Researcher: A largely helical surface that mixes greasy side chains with acidic and basic ones poses a chemical problem: a binder has to cover the nonpolar patches without leaving charges unpaired. Here the surface belongs to a bacterial disulfide oxidoreductase, possibly just one domain of it, and the binder is an antibody Fv, numbered sequentially along each chain.

Target: MKIEKNMTIAQLIQSRPESVSVLLGNGMGCIGCPASQAETIEQASLVHGIDLERLMKELKDNSDEGAAE

Starting design: VH: QVQLVQSGAEVKETGESLNISCKVSGNRSKYISISWVRQMPGNGLEWMGRISINYGTINYRPSFQGHVTISADKSTSTAYLQWRSLKASDTAMYYCARETVLRPDRPGRGWGLDIWGQGTMVTVSS VL: EIVMTQSPLTLPVTPGAPASISCRSSQSLYILGLLDLFDWYLQKPGQSPQLLIYLGSNRASGVPDRFSGSGSGTDFTLKISRVEAEDVGVYYCMQLLSGKDFGQGTRLEIK

Folding the sequences together gives this model.
């Protein structure tokens, strides 16, 4: 499944559990909360003051790094 | 295969600065995250913070924020833990550990601190 | 900060006997019905810590199958089916949901 900015945090984690590390590393420690899980990646980046472009690159690189091993 | 090699033991005095290092070798992934963990003499483990070496994202345990600086050099795959002014209470063993990306469906890809450095003993005399 | 409370803090065990260590977190570590963000570590005397169990129940590479992790949410248990001399050390639980917090440690001793 391709990582897109309109995916919810829940969809991202369910399809790509490795993303949890990136999300927590970017200060998104509320991923245990249902309300935060319903936000899209784009919405969450705005709420947490994270550069969306950097976050998307990190998420995609992290998933690709897992495949490269 | 992957190894974390820390800089040698340090004997310092209160008020001195210190920079200790953790070099990652054998890692082929672009995504490398390093945690620093303190163990004071006779005590348990205490997570201090972490850094994503290639992306520069840093998280501190709040109690360590402002007391230490975590940094990295991407070109050498080295993480650093730095003090501007050491206190006697900084006497401890300091470990670095790699934070592994979770891959439940792929062998050898757990999530957690899966590879640890040998430790750097820091002794601060007053 | 999530408080991780281990019991017992010292565990003397007869060689060959089973051992059980419990860890309780101050809030649930179970997310999305999928993952418990919880690990167990062992620090043998004079050594660096080593990952033992990740995500509640998965053995890390090279860990003998006499070690097993169970539990979910706020209550986790590490079991050793038959304690051997090489198992001596301090066992730590750790949460990974909000920063990282270790438990106080459980010192396993052979009696």
């Amino acid at each position: 499944m391709k990582i897109e900015k309109n995916m919810t945090i829940a969809q991202l984690i369910q399809s790509r559990p490795e993303s949890v590390s990136v999300l927590l590393g970017n200060g998104m420690g509320c991923i245990g909360c249902p309300a935060s899980q319903a936000e899209t990646i784009e919405q969450a980046s705005l709420v947490h003051g994270i550069d969306l472009e950097r976050l998307m690159k990190e998420l995609k690189d992290n998933s690709d790094e897992g495949a490269a091993e | 295969q992957v190894q974390l090699v820390q800089s040698g033991a340090e004997v310092k005095e209160t008020g001195e600065s210190l920079n200790i290092s953790c070099k990652v070798s054998g890692n082929r992934s672009k995504y490398i995250s390093i945690s620093w963990v303190r163990q004071m003499p006779g005590n348990g483990l205490e997570w201090m913070g972490r850094i994503s070496i290639n992306y520069g994202t840093i998280n501190y345990r709040p109690s360590f924020q402002g007391h230490v600086t975590i940094s990295a050099d991407k070109s050498t795959s080295t993480a650093y833990l730095q003090w501007r002014s050491l206190k006697a209470s900084d006497t401890a063993m300091y470990y670095c550990a790699r934070e592994t990306v979770l891959r439940p469906d792929r062998p050898g890809r757990g999530w957690g601190l899966d590879i640890w450095g040998q430790g750097t003993m820091v002794t601060v005399s007053s | 900060e999530i408080v991780m409370t281990q019991s017992p803090l010292t565990l003397p065990v007869t060689p060959g006997a089973p051992a059980s260590i419990s860890c309780r977190s101050s809030q649930s570590l179970y997310i999305l019905g999928l993952l418990d963000l919880f690990d167990w570590y062992l620090q043998k005397p004079g050594q660096s810590p080593q990952l033992l169990i990740y995500l509640g129940s998965n053995r890390a590479s090279g860990v003998p199958d006499r070690f097993s992790g169970s539990g979910s949410g706020t209550d986790f248990t590490l079991k050793i089916s038959r304690v051997e001399a090489e198992d001596v050390g301090v066992y730590y639980c750790m949460q990974l949901l909000s920063g990282k917090d270790f438990g106080q440690g459980t010192r396993l001793e052979i009696k």

Modeller: All the structures and binding effects are computational predictions that still await experimental testing. I compare each candidate with the baseline, the best design so far. Residues I call heavy or light are the antibody's; the rest are the target's.

Researcher: Does glutamate in place of heavy Leu102, in CDR-H3, improve or worsen binding?

Modeller: Neither; the prediction is neutral, so the baseline stays. Leucine rests against target Pro17, whereas the glutamate forms a backbone-to-backbone hydrogen bond with Glu18, against which heavy Pro104 now settles. Heavy Ser29 loses its packing on Glu65, so gains and losses may cancel.

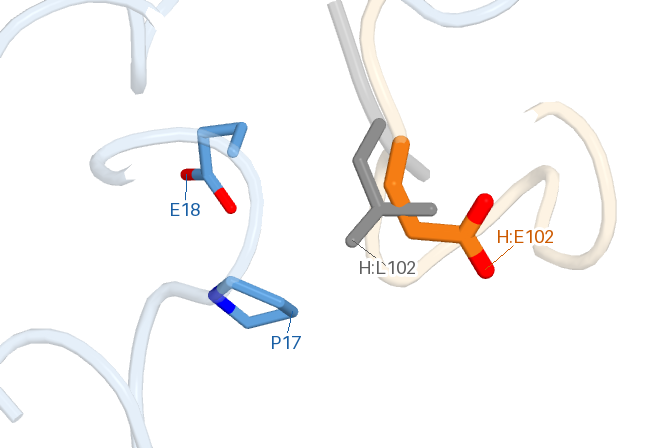
Glutamate in place of heavy Leu102 near target Pro17 and Glu18, with the old side chain gray, the new one orange and the target's residues blue. Dashes in these pictures mark polar contacts in a single prediction; only those that persist from model to model count as bonds in the text.

Researcher: Do arginines in place of heavy Tyr55 and heavy Leu102, with glutamate in place of light Leu35, make this a weaker binder?

Modeller: Yes, predicted weaker, and no reliable pose emerges. In the baseline, heavy Tyr55 of CDR-H2 lies against target Glu58 and hydrogen-bonds to Asp61, while the leucines sit near Pro17. Adding charges at these partly nonpolar contacts may be costly, but the substitutions can't be separated.

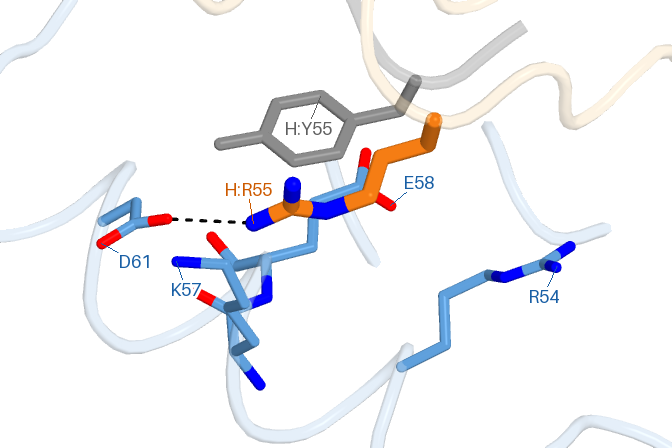
Arginine in place of heavy Tyr55, with target Arg54, Lys57, Glu58 and Asp61.

Researcher: Asparagine in place of light Ile31, in CDR-L1: gain, loss, or wash?

Modeller: A predicted loss, with the pose left uncertain. The isoleucine only grazes target Val20, Ile31 and Gly32, so direct contact explains little. A polar amide may suit those nonpolar surroundings poorly, or the isoleucine may support its own loop.

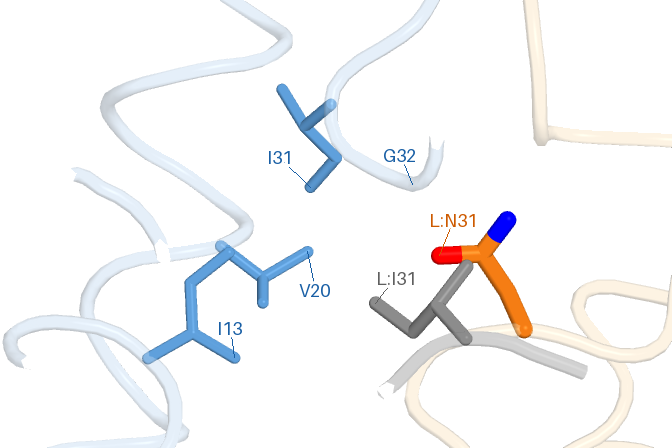
Asparagine in place of light Ile31, with target Ile13, Val20, Ile31 and Gly32.

Researcher: How does tyrosine in place of heavy Arg109, with methionine in place of light Leu97, look for binding?

Modeller: Unremarkable, with predicted binding about unchanged, and neither is kept. In CDR-H3, a salt bridge to target Glu69 gives way to tyrosine packing on Pro17. In CDR-L3, methionine lies against Gly32, which leucine only brushes, and light Ser98 bonds to the Gly29 backbone. However, heavy Ser29 and heavy Lys30 let go of Glu65, perhaps offsetting that.

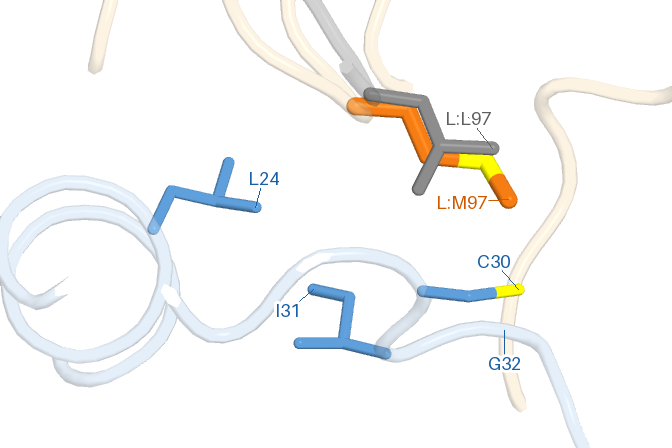
Methionine in place of light Leu97, with target Leu24, Cys30, Ile31 and Gly32.

Researcher: Would the variant with phenylalanine in place of heavy Ser29, in CDR-H1, bind less well than the baseline?

Modeller: No, it is predicted to bind better, and it becomes the baseline. The ring gives up serine's hydrogen bond to target Glu65 but still packs there, plausibly covering more of the glutamate's carbon chain. CDR-H2 also adjusts: heavy Ser52 bonds to Glu58, and heavy Arg50 takes over from heavy Asn59 at Gly25. Some of the benefit may be indirect.

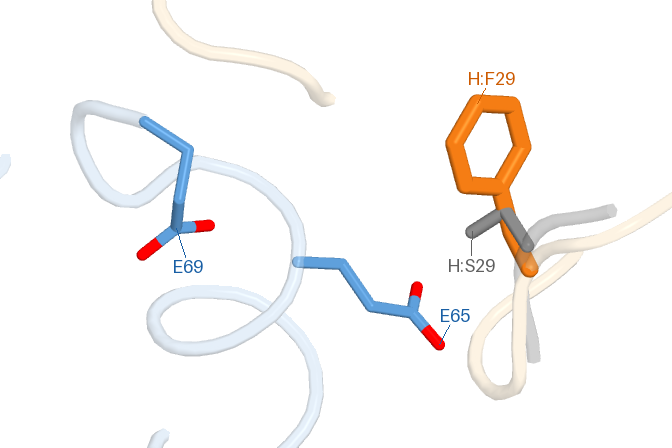
Phenylalanine in place of heavy Ser29, with target Glu65 and Glu69.

Researcher: Do lysine in place of heavy Arg109, leucine in place of light Phe38 and proline in place of light Lys100 compromise binding?

Modeller: No, they bring a large predicted improvement, and all three enter the baseline. None of these positions touches the target steadily, before or after; heavy Arg109 has already lost its salt bridge. Elsewhere, heavy Tyr55 and heavy Thr57 engage target Arg54, and heavy Asn59 bonds to the Leu24 backbone, while heavy Arg50 loses its bond to Gly25. The loops may be seated better, though no single substitution can be credited.

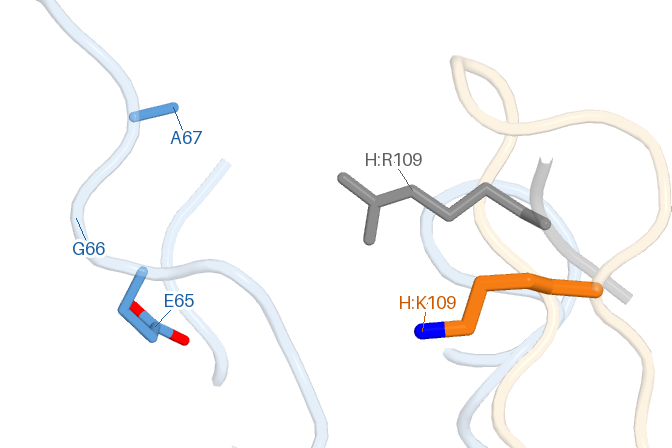
Lysine in place of heavy Arg109, with target Glu65, Gly66 and Ala67.

Researcher: Do tyrosine in place of heavy Lys30 and phenylalanine in place of heavy Gly56 improve or worsen binding?

Modeller: They worsen it sharply in the prediction. Lysine packs against target Asp61, which tyrosine hardly reaches, and the phenylalanine finds no lasting partner. Heavy Ser52 loses Glu58, and heavy Tyr55 and heavy Thr57 lose Arg54. Glycine permits backbone shapes that other residues resist, so replacing it may distort CDR-H2, but either substitution could be responsible.

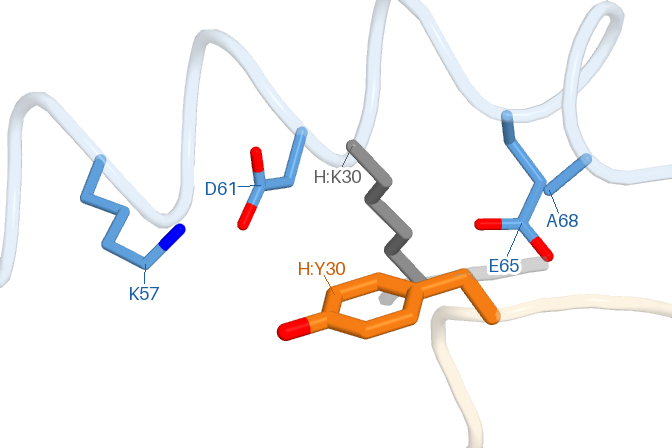
Tyrosine in place of heavy Lys30, with target Lys57, Asp61, Glu65 and Ala68.

Researcher: Does phenylalanine in place of heavy Trp111, in CDR-H3, weaken the binder?

Modeller: No, computed binding is essentially unchanged, and the tryptophan stays. Either ring covers target Val20 and Ser21, suggesting that the smaller aromatic is enough. Heavy Arg50 and heavy Leu102 gain some packing, while heavy Asn59 loses its bond to Leu24.

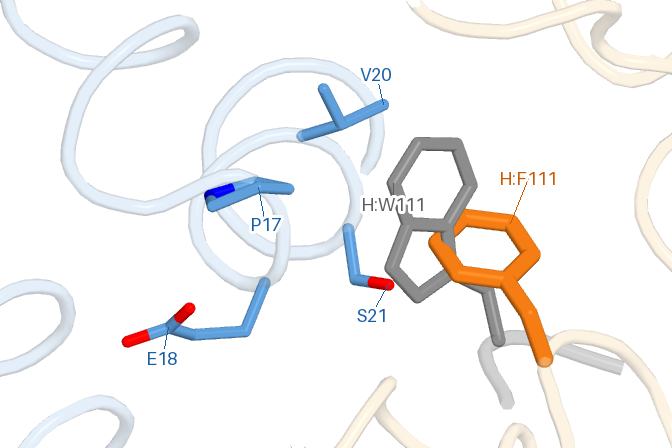
Phenylalanine in place of heavy Trp111, with target Pro17, Glu18, Val20 and Ser21.

Researcher: Quick check on leucine in place of heavy Ile58, in CDR-H2: gain, loss, or wash?

Modeller: A predicted wash, so it isn't adopted. Both isomers merely skim target Gly25, and moving a methyl branch there probably changes little that the target encounters.

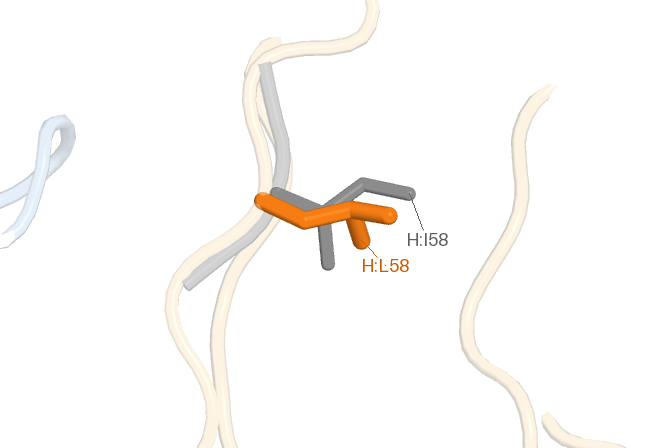
Leucine in place of heavy Ile58, with no target residue close enough to be drawn.

Researcher: How does arginine in place of heavy Tyr31, with aspartate in place of heavy Ser52, look?

Modeller: Poor; predicted binding deteriorates. Tyrosine spans target Val22, Glu58 and Asn62. Arginine keeps Val22 and hydrogen-bonds to Ser21 and Asn62, but leaves Glu58. The aspartate puts a negative charge beside Glu58, where serine offers a hydrogen bond, and the CDR-H2 contacts with Arg54 vanish. Repulsion is a plausible cause, and a new salt bridge from heavy Lys30 to Asp61 doesn't rescue the pair.

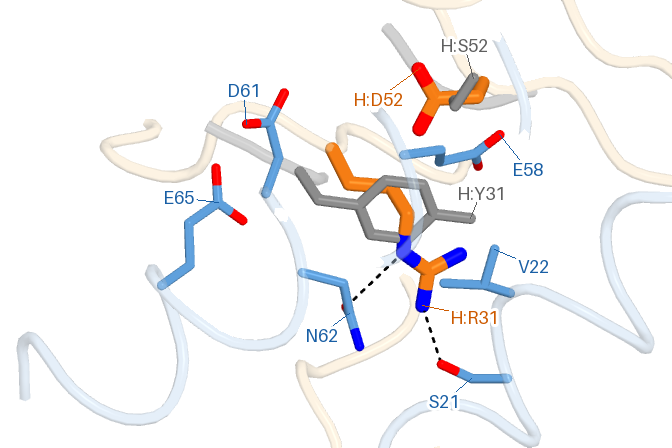
Arginine in place of heavy Tyr31 and aspartate in place of heavy Ser52, with target Ser21, Val22, Glu58, Asp61, Asn62 and Glu65.

Researcher: Would a candidate with tryptophan in place of heavy Tyr55 and threonines in place of heavy Arg103 and light Ile31 bind less well?

Modeller: Yes, far less well by prediction, and its placement is too uncertain to read. The tyrosine lies along target Arg54, Lys57, Glu58 and Asp61, bonding to the last, and tryptophan lacks its hydroxyl. The candidate also removes the arginine that pairs with Asp64 and again makes light Ile31 more polar. Any of these could matter.

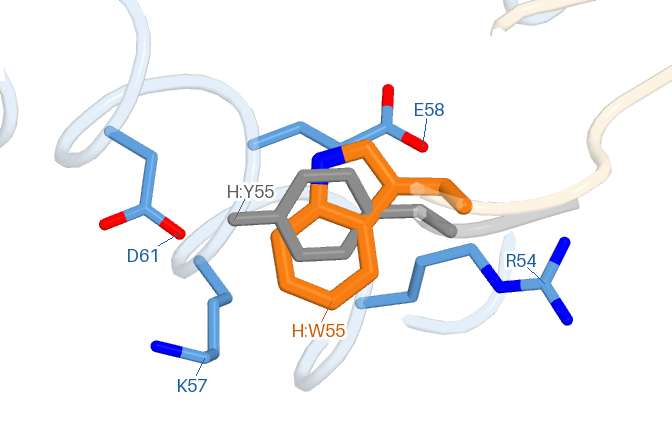
Tryptophan in place of heavy Tyr55, with target Arg54, Lys57, Glu58 and Asp61.

Researcher: Do asparagine in place of heavy Ser52, aspartate in place of heavy Trp111 and proline in place of heavy Gly112 compromise binding?

Modeller: Yes, the prediction is worse. None of the new residues holds a contact, so serine's bond to target Glu58 and the ring's cover over Val20 and Ser21 both go. Heavy Leu102 moves onto Val20, apparently without making up for them. The proline replaces a glycine that has no steady contact, but it could strain CDR-H3.

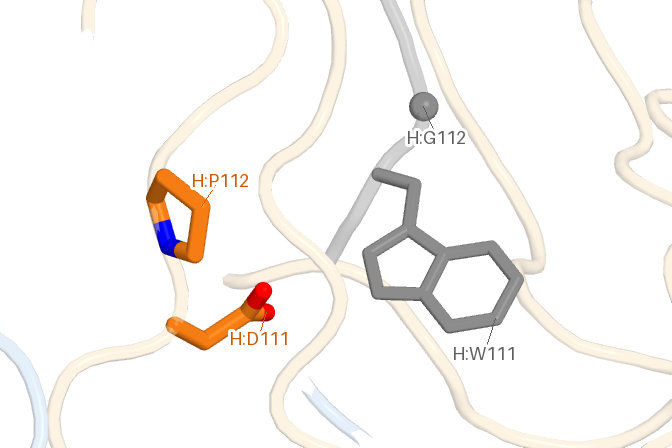
Aspartate in place of heavy Trp111 and proline in place of heavy Gly112, with the old binder laid onto the new pose and no target residue near enough to draw.

Researcher: Do tryptophan in place of heavy Tyr31 and valine in place of light Leu37 improve or worsen binding?

Modeller: They are predicted to worsen it greatly. Tryptophan keeps the tyrosine's partners, adds target Ser21 and hydrogen-bonds to Glu58. Yet the shorter valine, in CDR-L1, no longer reaches Val20, and CDR-H2 loses Arg54 and its bond to Leu24. Extra contact at one position can evidently accompany a poorer fit overall.

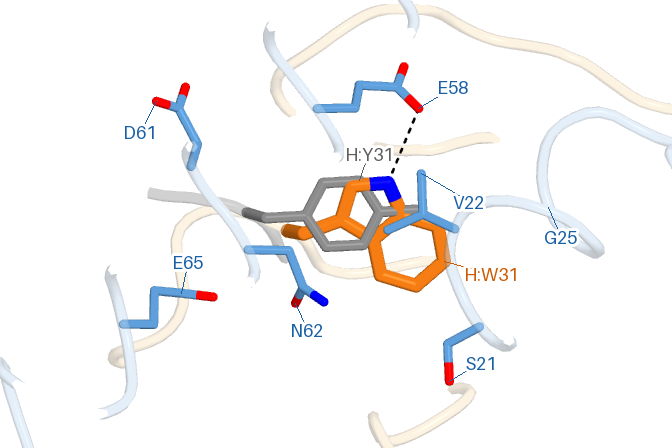
Tryptophan in place of heavy Tyr31, with target Ser21, Val22, Gly25, Glu58, Asp61, Asn62 and Glu65.

Researcher: Do phenylalanine in place of light Leu34 and proline in place of light Leu37 make a weaker binder?

Modeller: Yes, weaker as modelled. These CDR-L1 leucines sit against target Ile13 and Val20 respectively. The ring only grazes Ile13, and proline loses Val20 altogether. Flexible aliphatic side chains may fit this nonpolar patch better, and proline could also reshape the loop.

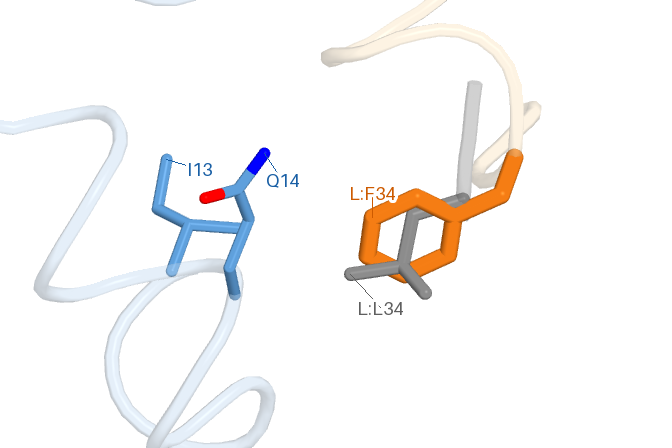
Phenylalanine in place of light Leu34, with target Ile13 and Gln14.

Researcher: Glutamine in place of heavy Tyr55, phenylalanine in place of heavy Gly56 and isoleucine in place of light Leu97: gain, loss, or wash?

Modeller: A large predicted loss, with a shifted pose. Glutamine touches target Asn26 and Arg54 but abandons Lys57, Glu58 and Asp61. The phenylalanine again finds no partner, and the isoleucine meets Gly32 instead of target Ile31. Heavy Tyr31 also slips off Val22 and Asn62, so the disruption extends beyond the substituted positions.

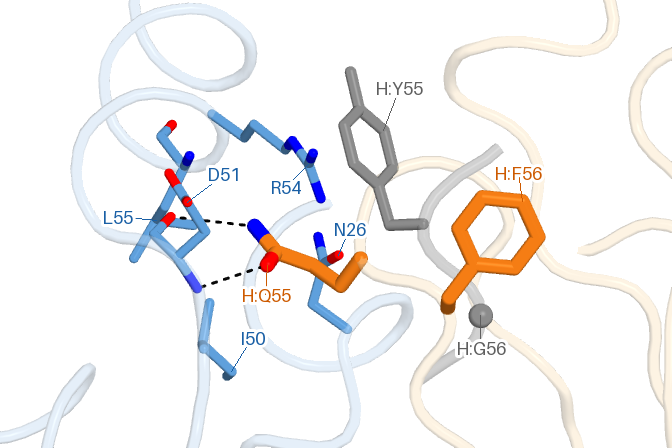
Glutamine in place of heavy Tyr55 and phenylalanine in place of heavy Gly56, with the old binder laid onto the new pose near target Asn26, Ile50, Asp51, Arg54 and Leu55.

Researcher: How do serine in place of heavy Thr57, valine in place of light Leu37 and glycine in place of light Leu97 look together?

Modeller: Very poor; computed binding falls steeply. Serine bonds to target Asn26 and Glu58 but loses threonine's bond to Arg54. Valine again misses Val20, and glycine has no side chain to lay against target Ile31. Every substitution removes carbon, so lost packing is a reasonable explanation.

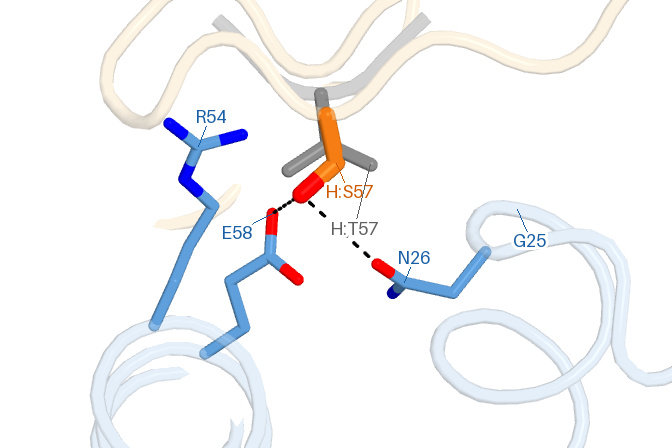
Serine in place of heavy Thr57, with target Gly25, Asn26, Arg54 and Glu58.

Researcher: Would lysine in place of heavy Arg103, with isoleucine in place of light Leu34, bind less well than the baseline?

Modeller: No, the pair is expected to bind better and becomes the baseline. The lysine, in CDR-H3, gives up the salt bridge to target Asp64 and only brushes Ala67. Isoleucine keeps Ile13 and adds Gln14, while heavy Arg50 gains a hydrogen bond to Ser21. Those gains may outweigh an exposed salt bridge, though neither substitution is isolated.

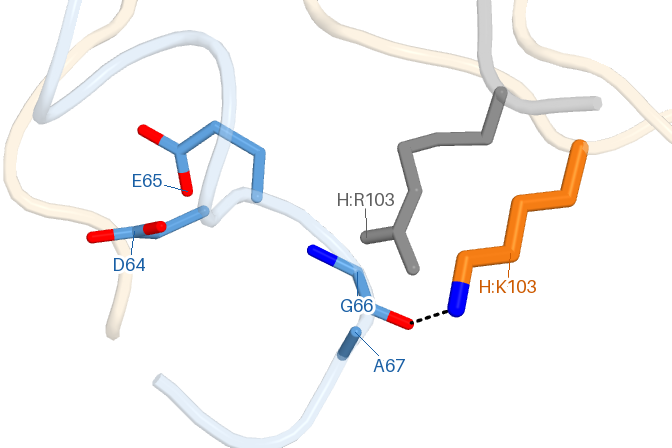
Lysine in place of heavy Arg103, with target Asp64, Glu65, Gly66 and Ala67.

Researcher: Does tyrosine in place of heavy Lys30, on its own, compromise binding?

Modeller: Yes, severely in the prediction. Packing on target Asp61 again dwindles to a glancing touch, and heavy Arg50 and heavy Glu99 lose their bonds to Ser21. Lysine's positive charge and flexibility probably suit this acidic stretch. The tyrosine could therefore account for much of the earlier loss when paired with phenylalanine in place of heavy Gly56, although the baseline differs.

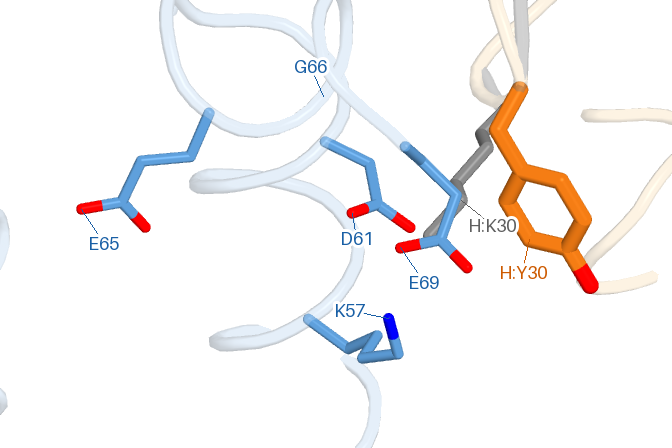
Tyrosine in place of heavy Lys30, with target Lys57, Asp61, Glu65, Gly66 and Glu69.

Researcher: Which design comes out best overall?

Modeller: The current baseline, which has a confidently modelled interface and is predicted to bind far better than the start. It carries heavy Phe29, Lys103 and Lys109, and light Ile34, Leu38 and Pro100.

Final design: VH: QVQLVQSGAEVKETGESLNISCKVSGNRFKYISISWVRQMPGNGLEWMGRISINYGTINYRPSFQGHVTISADKSTSTAYLQWRSLKASDTAMYYCARETVLKPDRPGKGWGLDIWGQGTMVTVSS VL: EIVMTQSPLTLPVTPGAPASISCRSSQSLYILGILDLLDWYLQKPGQSPQLLIYLGSNRASGVPDRFSGSGSGTDFTLKISRVEAEDVGVYYCMQLLSGPDFGQGTRLEIK

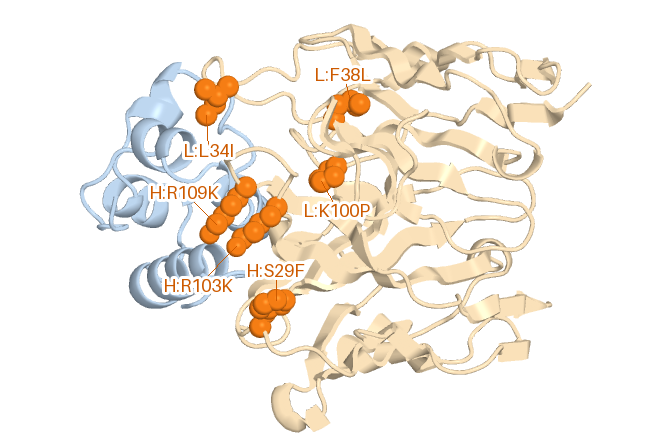
The whole final complex, with the target pale blue, the binder pale orange and the side chains that differ from the start as orange spheres.

Researcher: So what does this target want from a binder?

Modeller: Along the charged stretch from target Arg54 to Glu65, the predictions favor phenylalanine at heavy 29, lysine at heavy 30 and tyrosines at heavy 31 and 55. Small hydroxyl side chains, heavy Ser52 and Thr57, supply hydrogen bonds to target Glu58, with the threonine also reaching Arg54. Heavy Arg50, Asn59 and Glu99 provide polar partners for target Ser21 and the Leu24 backbone.

On the more nonpolar patch around target Ile13, Pro17, Val20 and Ile31, they favor an aromatic ring at heavy 111 and aliphatic side chains on the light chain: Leu32, Ile34, Leu35, Leu37 and Leu97.

The clearest things to avoid, each seen alone, are tyrosine at heavy 30 and asparagine at light 31. Combined substitutions argue more tentatively against an acid beside target Glu58, bulk at heavy Gly56, replacing either of those interface tyrosines, and shortening light Leu37.